# Fitting a minibinder to a maple pectinesterase inhibitor domain

This site poses a problem of mixed chemistry. Oily and aromatic side chains share a largely helical surface with acidic ones, so a binder must cover the former without burying the latter unpaired. The target is a pectinesterase inhibitor domain-containing protein from Acer saccharum, and the binder has 65 residues.

Target sequence: MDITKYSSFVVLSLLIIYLLSNQRWVLVSGEGNDLIDSTCKTTDDPNLCMKILRSDPHSSCADVKGLAHIMLEAASAYCNETSGQIKKMLNETKISDRPVDKFMRDCLRLCLEKYNIGVNNIQDAIQRLELNDYYKGIIDTQASVNVAITCEEGFSRSPVKLKSPLTDRYYHFDKLCEISMDILTELR

Starting binder: MDETESFRARSFLRAAFKLFLAAIRRNGEPTPEDFREMLSLFGYVFYYFFRYNNDDYFYFYYFDF

Predicted complex (target, then binder):
């Protein structure tokens, strides 16, 4: 038997165990009082999921595909809002010859580019959803998370180590994308 | 520094699990191609943790197909 196959099986098994042990265990299966409740209970953050979906009037008439669409739109909107905040930070930052100020502006410009790409990646995921390609919808959603991670990595890899001002926004965006991908996995 | 290094590994592990579930729902079980994609993600997760790689190449390989 191939050593590669043994290693892959062990890695897959450990990954499944790790992810399952890190999932919030819900005593209720996917069942709830209404579709929003039953859909959100399967996600990593049921409370955030319900907050967003119940605040959108289109959710009351949506099927699970419609709920996924609403969550992806929420992720896209937050990604775009973050891009706007980065523009605001760049406009408020003094132009200076100090290396720390130059590297901070360079990192913020990278992040602006990456969050703009992130908006496009979420819009691509919505197009996949419209075509019932839920598998590729997850891939495109994850591609948006990846560019946000690249933004965060830029600060820690700068020649002068910088503290990212965007880390809390990254965590929230990551959560929206994760919830979106969780709902996508419920679709056939 | 070490916080951001963990972001990518955790994100890739979670994505691999979700893609595995999506493949099962689509086909009843993963196809050989799905399984090769899963193995590729796991290989890059371990490689990323233990070796230096260009993040752009790693990102491009996984998510531009």
């Amino acid at each position: 038997m191939d050593i590669t196959k043994y290693s892959s099986f062990v890695v897959l098994s450990l990954l499944i165990i790790y992810l399952l042990s890190n999932q919030r265990w819900v005593l209720v299966s996917g069942e709830g009082n209404d579709l929003i409740d039953s859909t959100c209970k399967t996600t990593d953050d049921p409370n955030l999921c319900m907050k967003i979906l119940r605040s959108d009037p289109h959710s009351s008439c949506a099927d699970v595909k419609g709920l996924a669409h609403i969550m992806l739109e929420a992720a896209s909107a937050y990604c775009n809002e973050t891009s706007g905040q980065i523009k605001k930070m760049l406009n408020e930052t003094k132009i200076s010859d100090r290396p720390v100020d130059k590297f901070m502006r360079d990192c913020l410009r990278l992040c602006l580019e990456k969050y703009n790409i992130g908006v496009n990646n979420i819009q691509d995921a919505i197009q996949r959803l419209e075509l019932n390609d839920y598998y590729k919808g997850i891939i495109d959603t994850q591609a948006s998370v990846n560019v946000a991670i690249t933004c965060e990595e830029g600060f820690s890899r700068s020649p002068v180590k910088l503290k990212s001002p965007l880390t809390d926004r990254y965590y929230h965006f990551d959560k929206l994308c994760e919830i979106s991908m969780d709902i996508l996995t419920e679709l056939r | 520094m070490d916080e951001t290094e963990s972001f990518r590994a955790r994100s890739f592990l979670r994505a691999a699990f979700k893609l595995f579930l999506a493949a099962i729902r689509r086909n009843g079980e993963p196809t050989p191609e799905d399984f090769r994609e899963m193995l590729s993600l796991f290989g890059y997760v371990f490689y990323y943790f233990f070796r230096y790689n260009n993040d752009d190449y790693f990102y491009f390989y996984y998510f531009d197909f």

All structures and outcomes here are computed, with no affinity measurements behind them. Each variant is made from the current lead, initially the starting binder, and compared with it. Mutations are always in the binder.

## The first helix and the rest of the fold

Is phenylalanine in place of Leu19 predicted to be deleterious to binding?

Result: Yes, deleterious. Leu19, on the first helix, packs against the target's Tyr135, Ile138 and Ile139, whereas the variant has no reliable docked position. A rigid ring may fit this patch poorly. The lead stays.

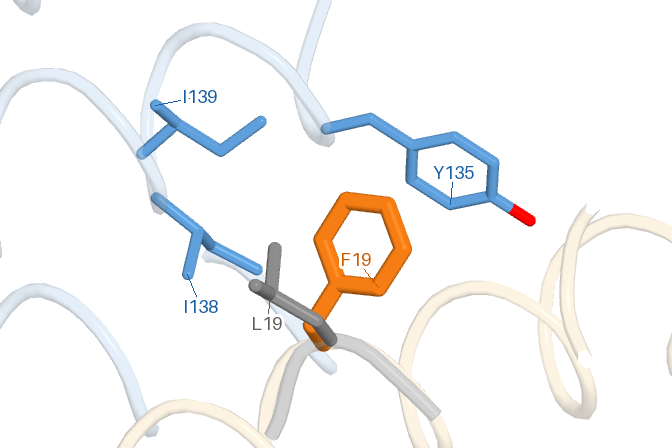
Phenylalanine in place of Leu19 beside target Tyr135, Ile138 and Ile139, with the old side chain gray, the new one orange and target residues blue. Each close-up shows one of several predicted models, with close polar atoms joined by dashes; the description keeps to bonds found in a majority of the models.

Are glycine in place of Arg26, glutamate in place of Phe42 and leucine in place of Phe46 expected to enhance or reduce affinity?

Result: They are expected to reduce it, and are dropped. Docking again becomes uncertain. Arg26 rests on target Tyr135 in the lead, while neither phenylalanine makes steady contact. Losing that packing or disturbing the fold could be responsible.

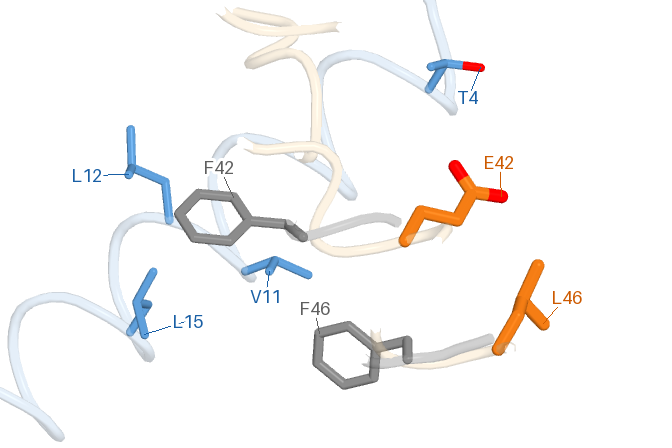
Glutamate in place of Phe42 and leucine in place of Phe46, overlaid on the earlier pose near target Thr4, Val11, Leu12 and Leu15.

Is the version with glutamate in place of Met1 and methionine in place of Leu13 a better binder than the current lead?

Result: No, they are predicted to be on par, so the lead stays. Neither position holds the target before or after. The binder shifts, bringing its Asp34 onto target Tyr135 and breaking its Glu3 hydrogen bond to target Tyr171.

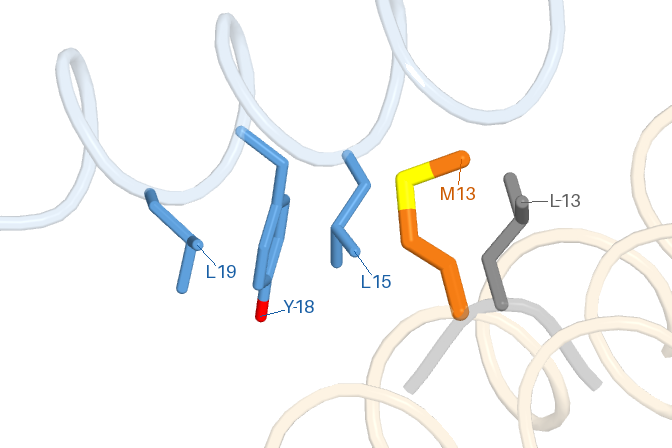
Methionine in place of Leu13 near target Leu15, Tyr18 and Leu19.

Could methionine in place of Leu19 and phenylalanine in place of Tyr48 cost the binder some grip?

Result: Yes, the predicted grip loosens, and the variant is set aside. It finds no convincing pose. Loop residue Tyr48 only grazes target Glu153 and Arg157, so suspicion falls on position 19, where leucine's branched shape may matter. The pairing leaves that unproven.

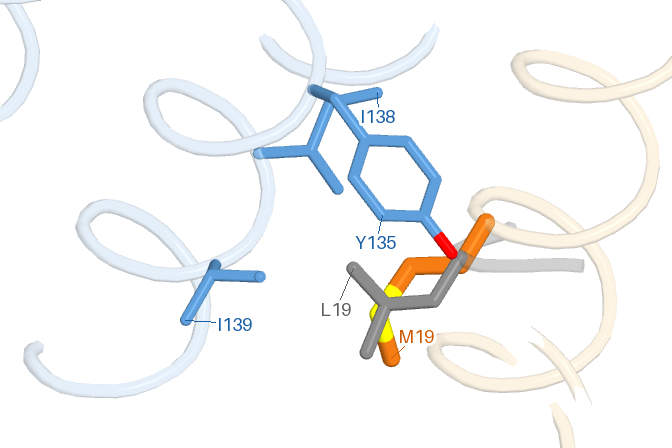
Methionine in place of Leu19 beside target Tyr135, Ile138 and Ile139.

Are alanine in place of Leu39, methionine in place of Phe46 and leucine in place of Asp55 a good or bad idea for binding?

Result: Neither; predicted binding holds steady, and the lead stays. Positions 39 and 46 make no lasting contact in either form. Asp55's salt bridge to target Arg157 disappears, suggesting that it contributes little.

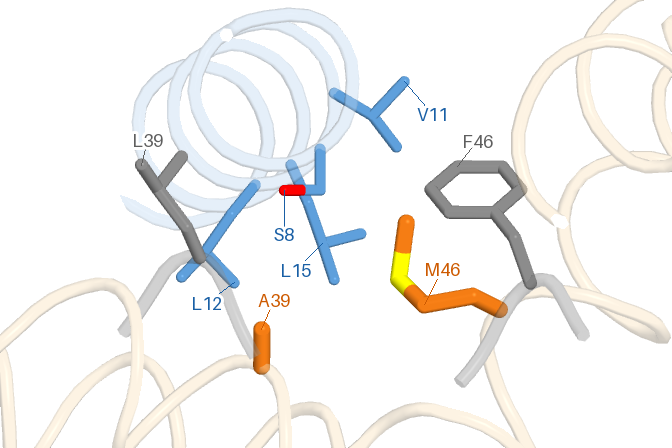
Methionine in place of Phe46 and alanine in place of Leu39 near target Ser8, Val11, Leu12 and Leu15.

## The middle of the first helix

Would I regret ordering phenylalanine in place of Ala15 with glutamine in place of Leu41?

Result: No, predicted binding improves, and this becomes the current lead. Ala15 touches only target Gln142, but the ring also reaches Ile138 and Ile139, plausibly covering oily surface that a methyl group cannot. Gln41, on the second helix, brushes target Ile139 and Asn146, where leucine has no steady contact. The binder's Ala23 and Asp34 also settle against target Tyr135. The two mutations' contributions cannot be separated.

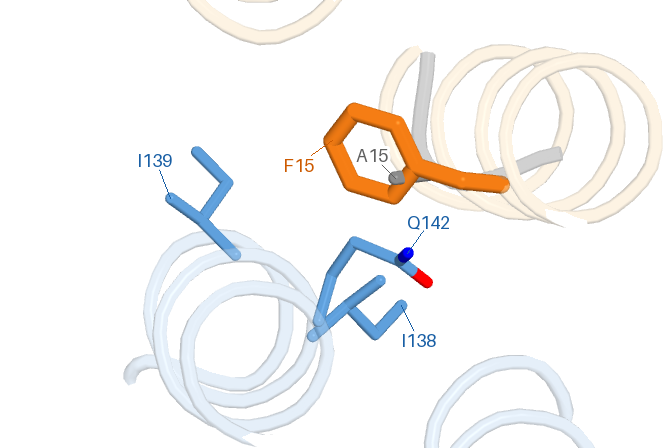
Phenylalanine in place of Ala15 beside target Ile138, Ile139 and Gln142.

Are glutamate in place of Phe17 and asparagine in place of Tyr62 predicted to be deleterious?

Result: No, they are neutral, and are not kept. Position 17 trades packing on the target's Leu19 and Trp25 for a salt bridge to its Arg24, perhaps an even exchange. Position 62 stays out of contact.

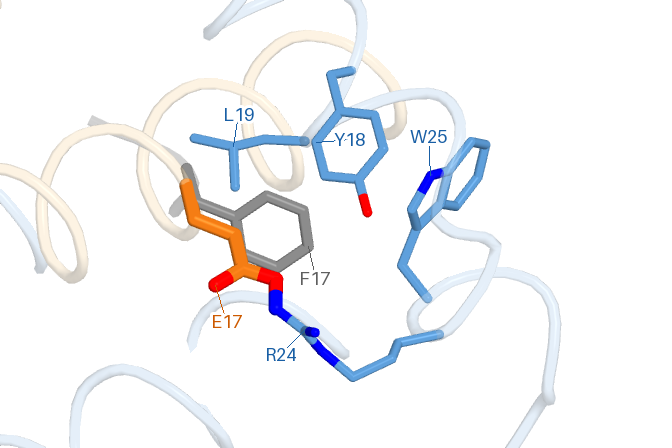
Glutamate in place of Phe17 near target Tyr18, Leu19, Arg24 and Trp25.

Are lysine in place of Arg14 and methionine in place of Asp34 expected to enhance or reduce affinity?

Result: They are expected to do neither, so the lead stays. Lysine still lies against target Glu178 but loses arginine's salt bridges to Asp174 and Glu178. Methionine gives up aspartate's hydrogen bond and packing with target Tyr135. A new bridge from binder Lys18 to target Asp44 may compensate.

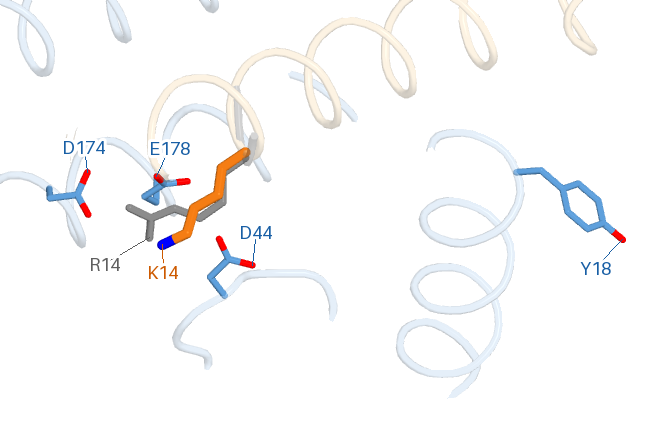
Lysine in place of Arg14 near target Tyr18, Asp44, Asp174 and Glu178.

Is the version with phenylalanine in place of Arg14, methionine in place of Tyr62 and tyrosine in place of Phe63 a better binder?

Result: No, it is predicted to be poorer, and is dropped. Phe14 only skims target Glu178, and positions 62 and 63 remain unengaged. Binder Arg10 takes over the bridges to target Asp174 and Glu178, while Lys18 switches its bridge from Glu178 to Asp44. Given the lysine result, these acids may prefer a positive neighbor at 14, though no variant isolates that position.

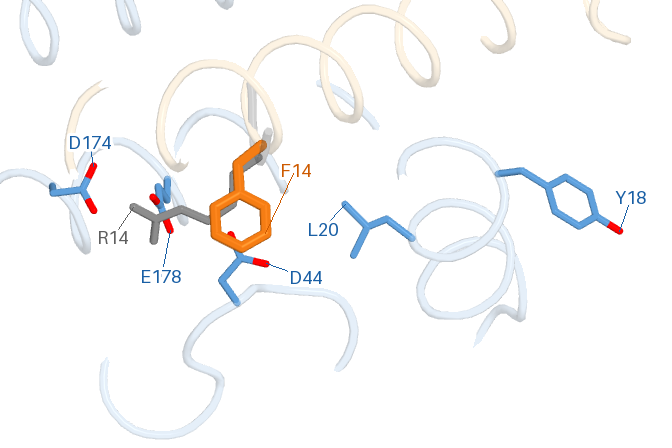
Phenylalanine in place of Arg14 near target Tyr18, Leu20, Asp44, Asp174 and Glu178.

## A loop and the ends of the first helix

Could phenylalanine in place of Tyr48, on its own, cost the binder some grip?

Result: No, the predicted grip tightens, and this becomes the current lead. The contacts do not explain why: neither ring steadily touches the target, and the shifted binder loses Ala23's packing on target Tyr135. The gain does point further toward Met19 as the liability in the earlier pairing, although the lead has since changed.

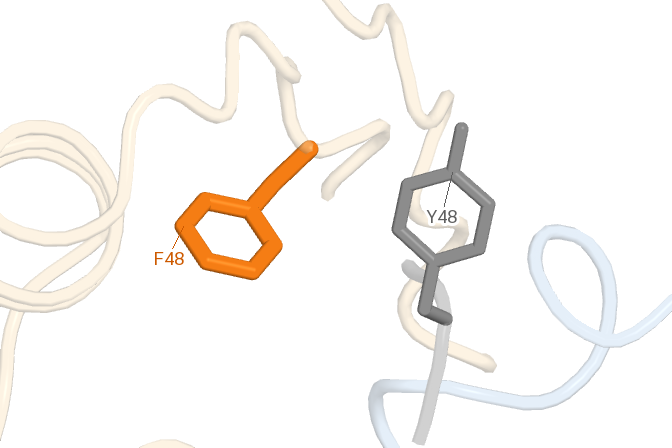
Phenylalanine in place of Tyr48, with the old binder overlaid on the new pose and no target residue close enough to draw.

Are arginine in place of Thr4, histidine in place of Phe7 and isoleucine in place of Leu21 a good or bad idea?

Result: A good idea; predicted affinity rises, and all three enter the current lead. Arg4 keeps threonine's packing on target Glu152 and Glu153 and its hydrogen bond to Ser156, adding positive charge beside acids. His7 gives up target Ile149 and Glu152 but stays against Tyr170 and Tyr171, now hydrogen-bonding to Tyr170. Position 21 moves from target Trp25 to Thr185, and binder Phe20 gains target Leu12. No single mutation can claim the credit.

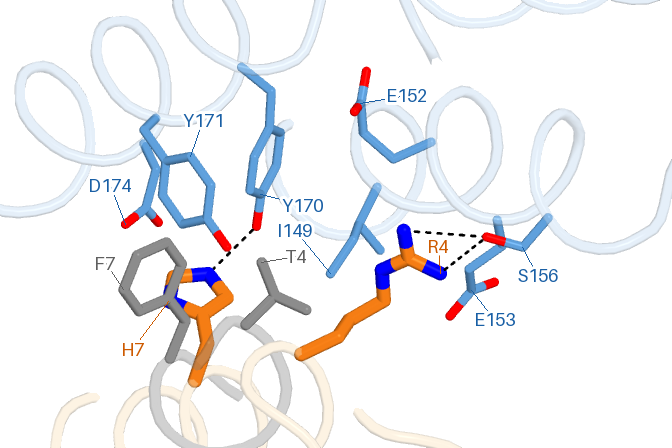
Histidine in place of Phe7 and arginine in place of Thr4, with the old binder overlaid on the new pose, near target Ile149, Glu152, Glu153, Ser156, Tyr170, Tyr171 and Asp174.

## The two helices and the adjoining strand

Would I regret ordering arginine in place of Lys18 with methionine in place of Val45?

Result: Probably; predicted binding gets much worse, and the lead stays. Arginine preserves lysine's salt bridges to target Glu178 and Asp182 and adds a hydrogen bond to Glu178's backbone. Strand position 45 has no steady contact in either form. Yet the binder shifts, its Arg8 and Gln41 losing target Asn146 and its Phe42 losing Gln142, which suggests an indirect effect.

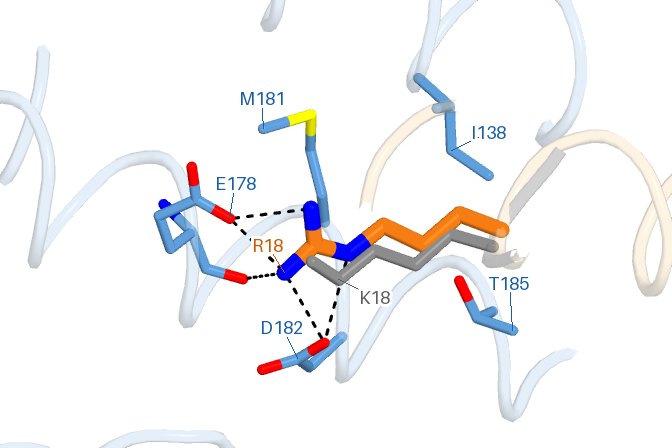
Arginine in place of Lys18 near target Ile138, Glu178, Met181, Asp182 and Thr185.

Are glutamate in place of Asp34, valine in place of Met38 and methionine in place of Val45 predicted to be deleterious?

Result: Yes, severely, and they are dropped. Glu34 still packs on target Tyr135 but loses the hydrogen bond, while position 38 swaps a faint touch on target Val11 for one on Tyr135. Binder Leu13 and Phe20 lose target Leu14 and Leu12, respectively. Met45 is common to this large loss and the previous one, so it may disturb the binder's own packing.

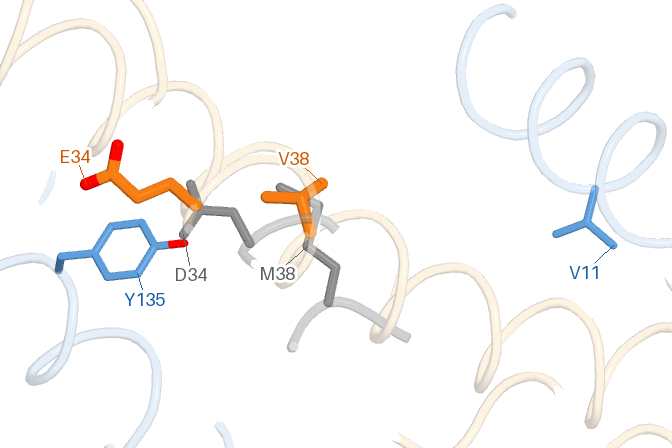
Glutamate in place of Asp34 and valine in place of Met38 near target Val11 and Tyr135.

Are threonine in place of Ile21, lysine in place of Arg25 and glutamine in place of Phe46 expected to enhance or reduce affinity?

Result: They are expected to reduce it, so the lead stays. Thr21 only grazes target Thr185 and Trp25, and Gln46 loses the ring's packing on target Ser7. Lys25 keeps the hydrogen bond to target Thr185's backbone but leaves Arg188, losing packing along with a like-charge encounter. Binder Leu13 and Phe17 also shed contacts, so reduced nonpolar coverage is a plausible cause.

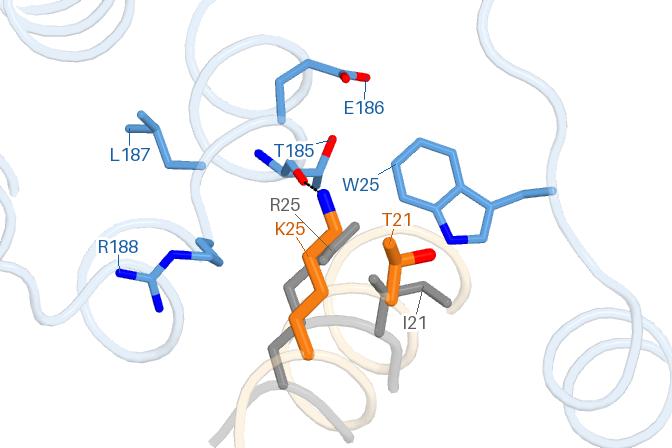
Lysine in place of Arg25 and threonine in place of Ile21 near target Trp25, Thr185, Glu186, Leu187 and Arg188.

Is the version with lysine in place of Arg14 and alanine in place of Phe42 a better binder?

Result: No, it is predicted to be far poorer, and is dropped. In this lead, Arg14 bridges to target Asp44 and packs on Tyr18; lysine keeps only the bridge. Ala42 loses the ring's contact with target Gln142. Lys14 is tolerated in an earlier variant, whereas both variants replacing Phe42 fare worse, making the missing ring the likelier cause.

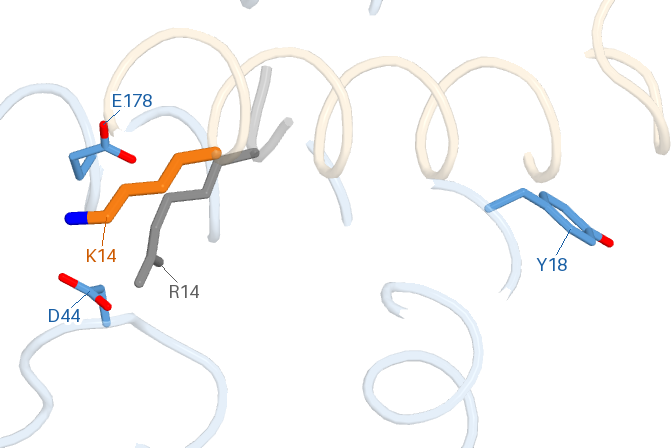
Lysine in place of Arg14 near target Tyr18, Asp44 and Glu178.

Could arginine in place of Lys18, on its own, cost the binder some grip?

Result: No, the predicted grip stays about as before, and lysine is retained. Arginine keeps the bridges to target Glu178 and Asp182 and the packing on Ile138 and Met181. Meanwhile, binder His7 trades target Tyr170 for a hydrogen bond to Asp174. This neutral outcome implicates Met45, alone or in combination, in the earlier large loss with Arg18.

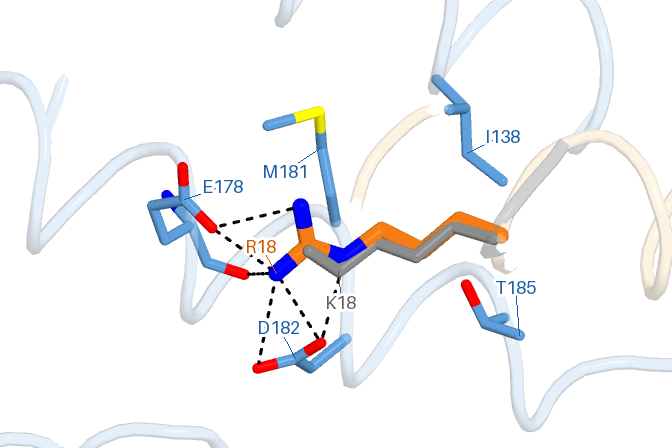
Arginine in place of Lys18 beside target Ile138, Glu178, Met181, Asp182 and Thr185.

## What this target wants

The best design carries Arg4, His7, Phe15, Ile21, Gln41 and Phe48. It is predicted to bind far better than the starting binder, with a confidently modelled interface.

Final binder: MDERESHRARSFLRFAFKLFIAAIRRNGEPTPEDFREMLSQFGYVFYFFFRYNNDDYFYFYYFDF

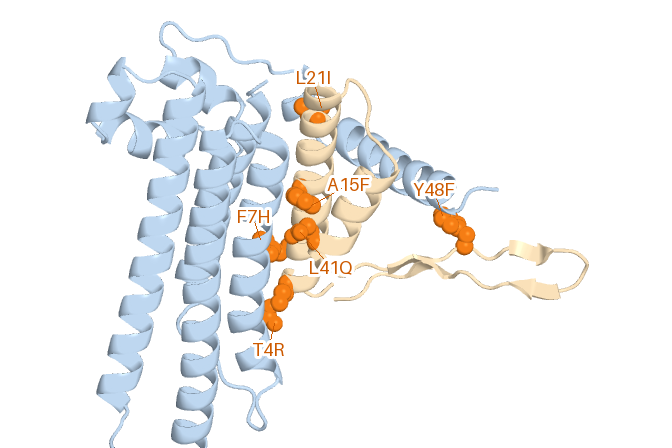
The final complex, with the target pale blue, the binder pale orange and side chains that differ from the start shown as orange spheres.

The predictions favor a first helix that covers the target's Tyr135, Ile138 and Ile139 with leucine at binder position 19 and a large ring at 15. They favor positive side chains at 14 and 18, facing target Asp44, Glu178 and Asp182, with lysine and arginine equally suitable at 18. Arg4 beside the target's glutamates, His7 against its tyrosines and Ile21 on its Thr185 are supported as a group.

Beyond that helix, the predictions favor keeping Phe42 against target Gln142, and phenylalanine over tyrosine at 48. In the final model, the binder's Leu13, Phe17, Phe20, Phe35, Leu39, Phe46 and Phe48 cover the target's largely oily N-terminal region.

The mutations to avoid are phenylalanine at 19 and, on evidence from combined mutations, methionine at 19 or 45, a ring at 14, loss of the ring at 42, and the joint change to Thr21, Lys25 and Gln46.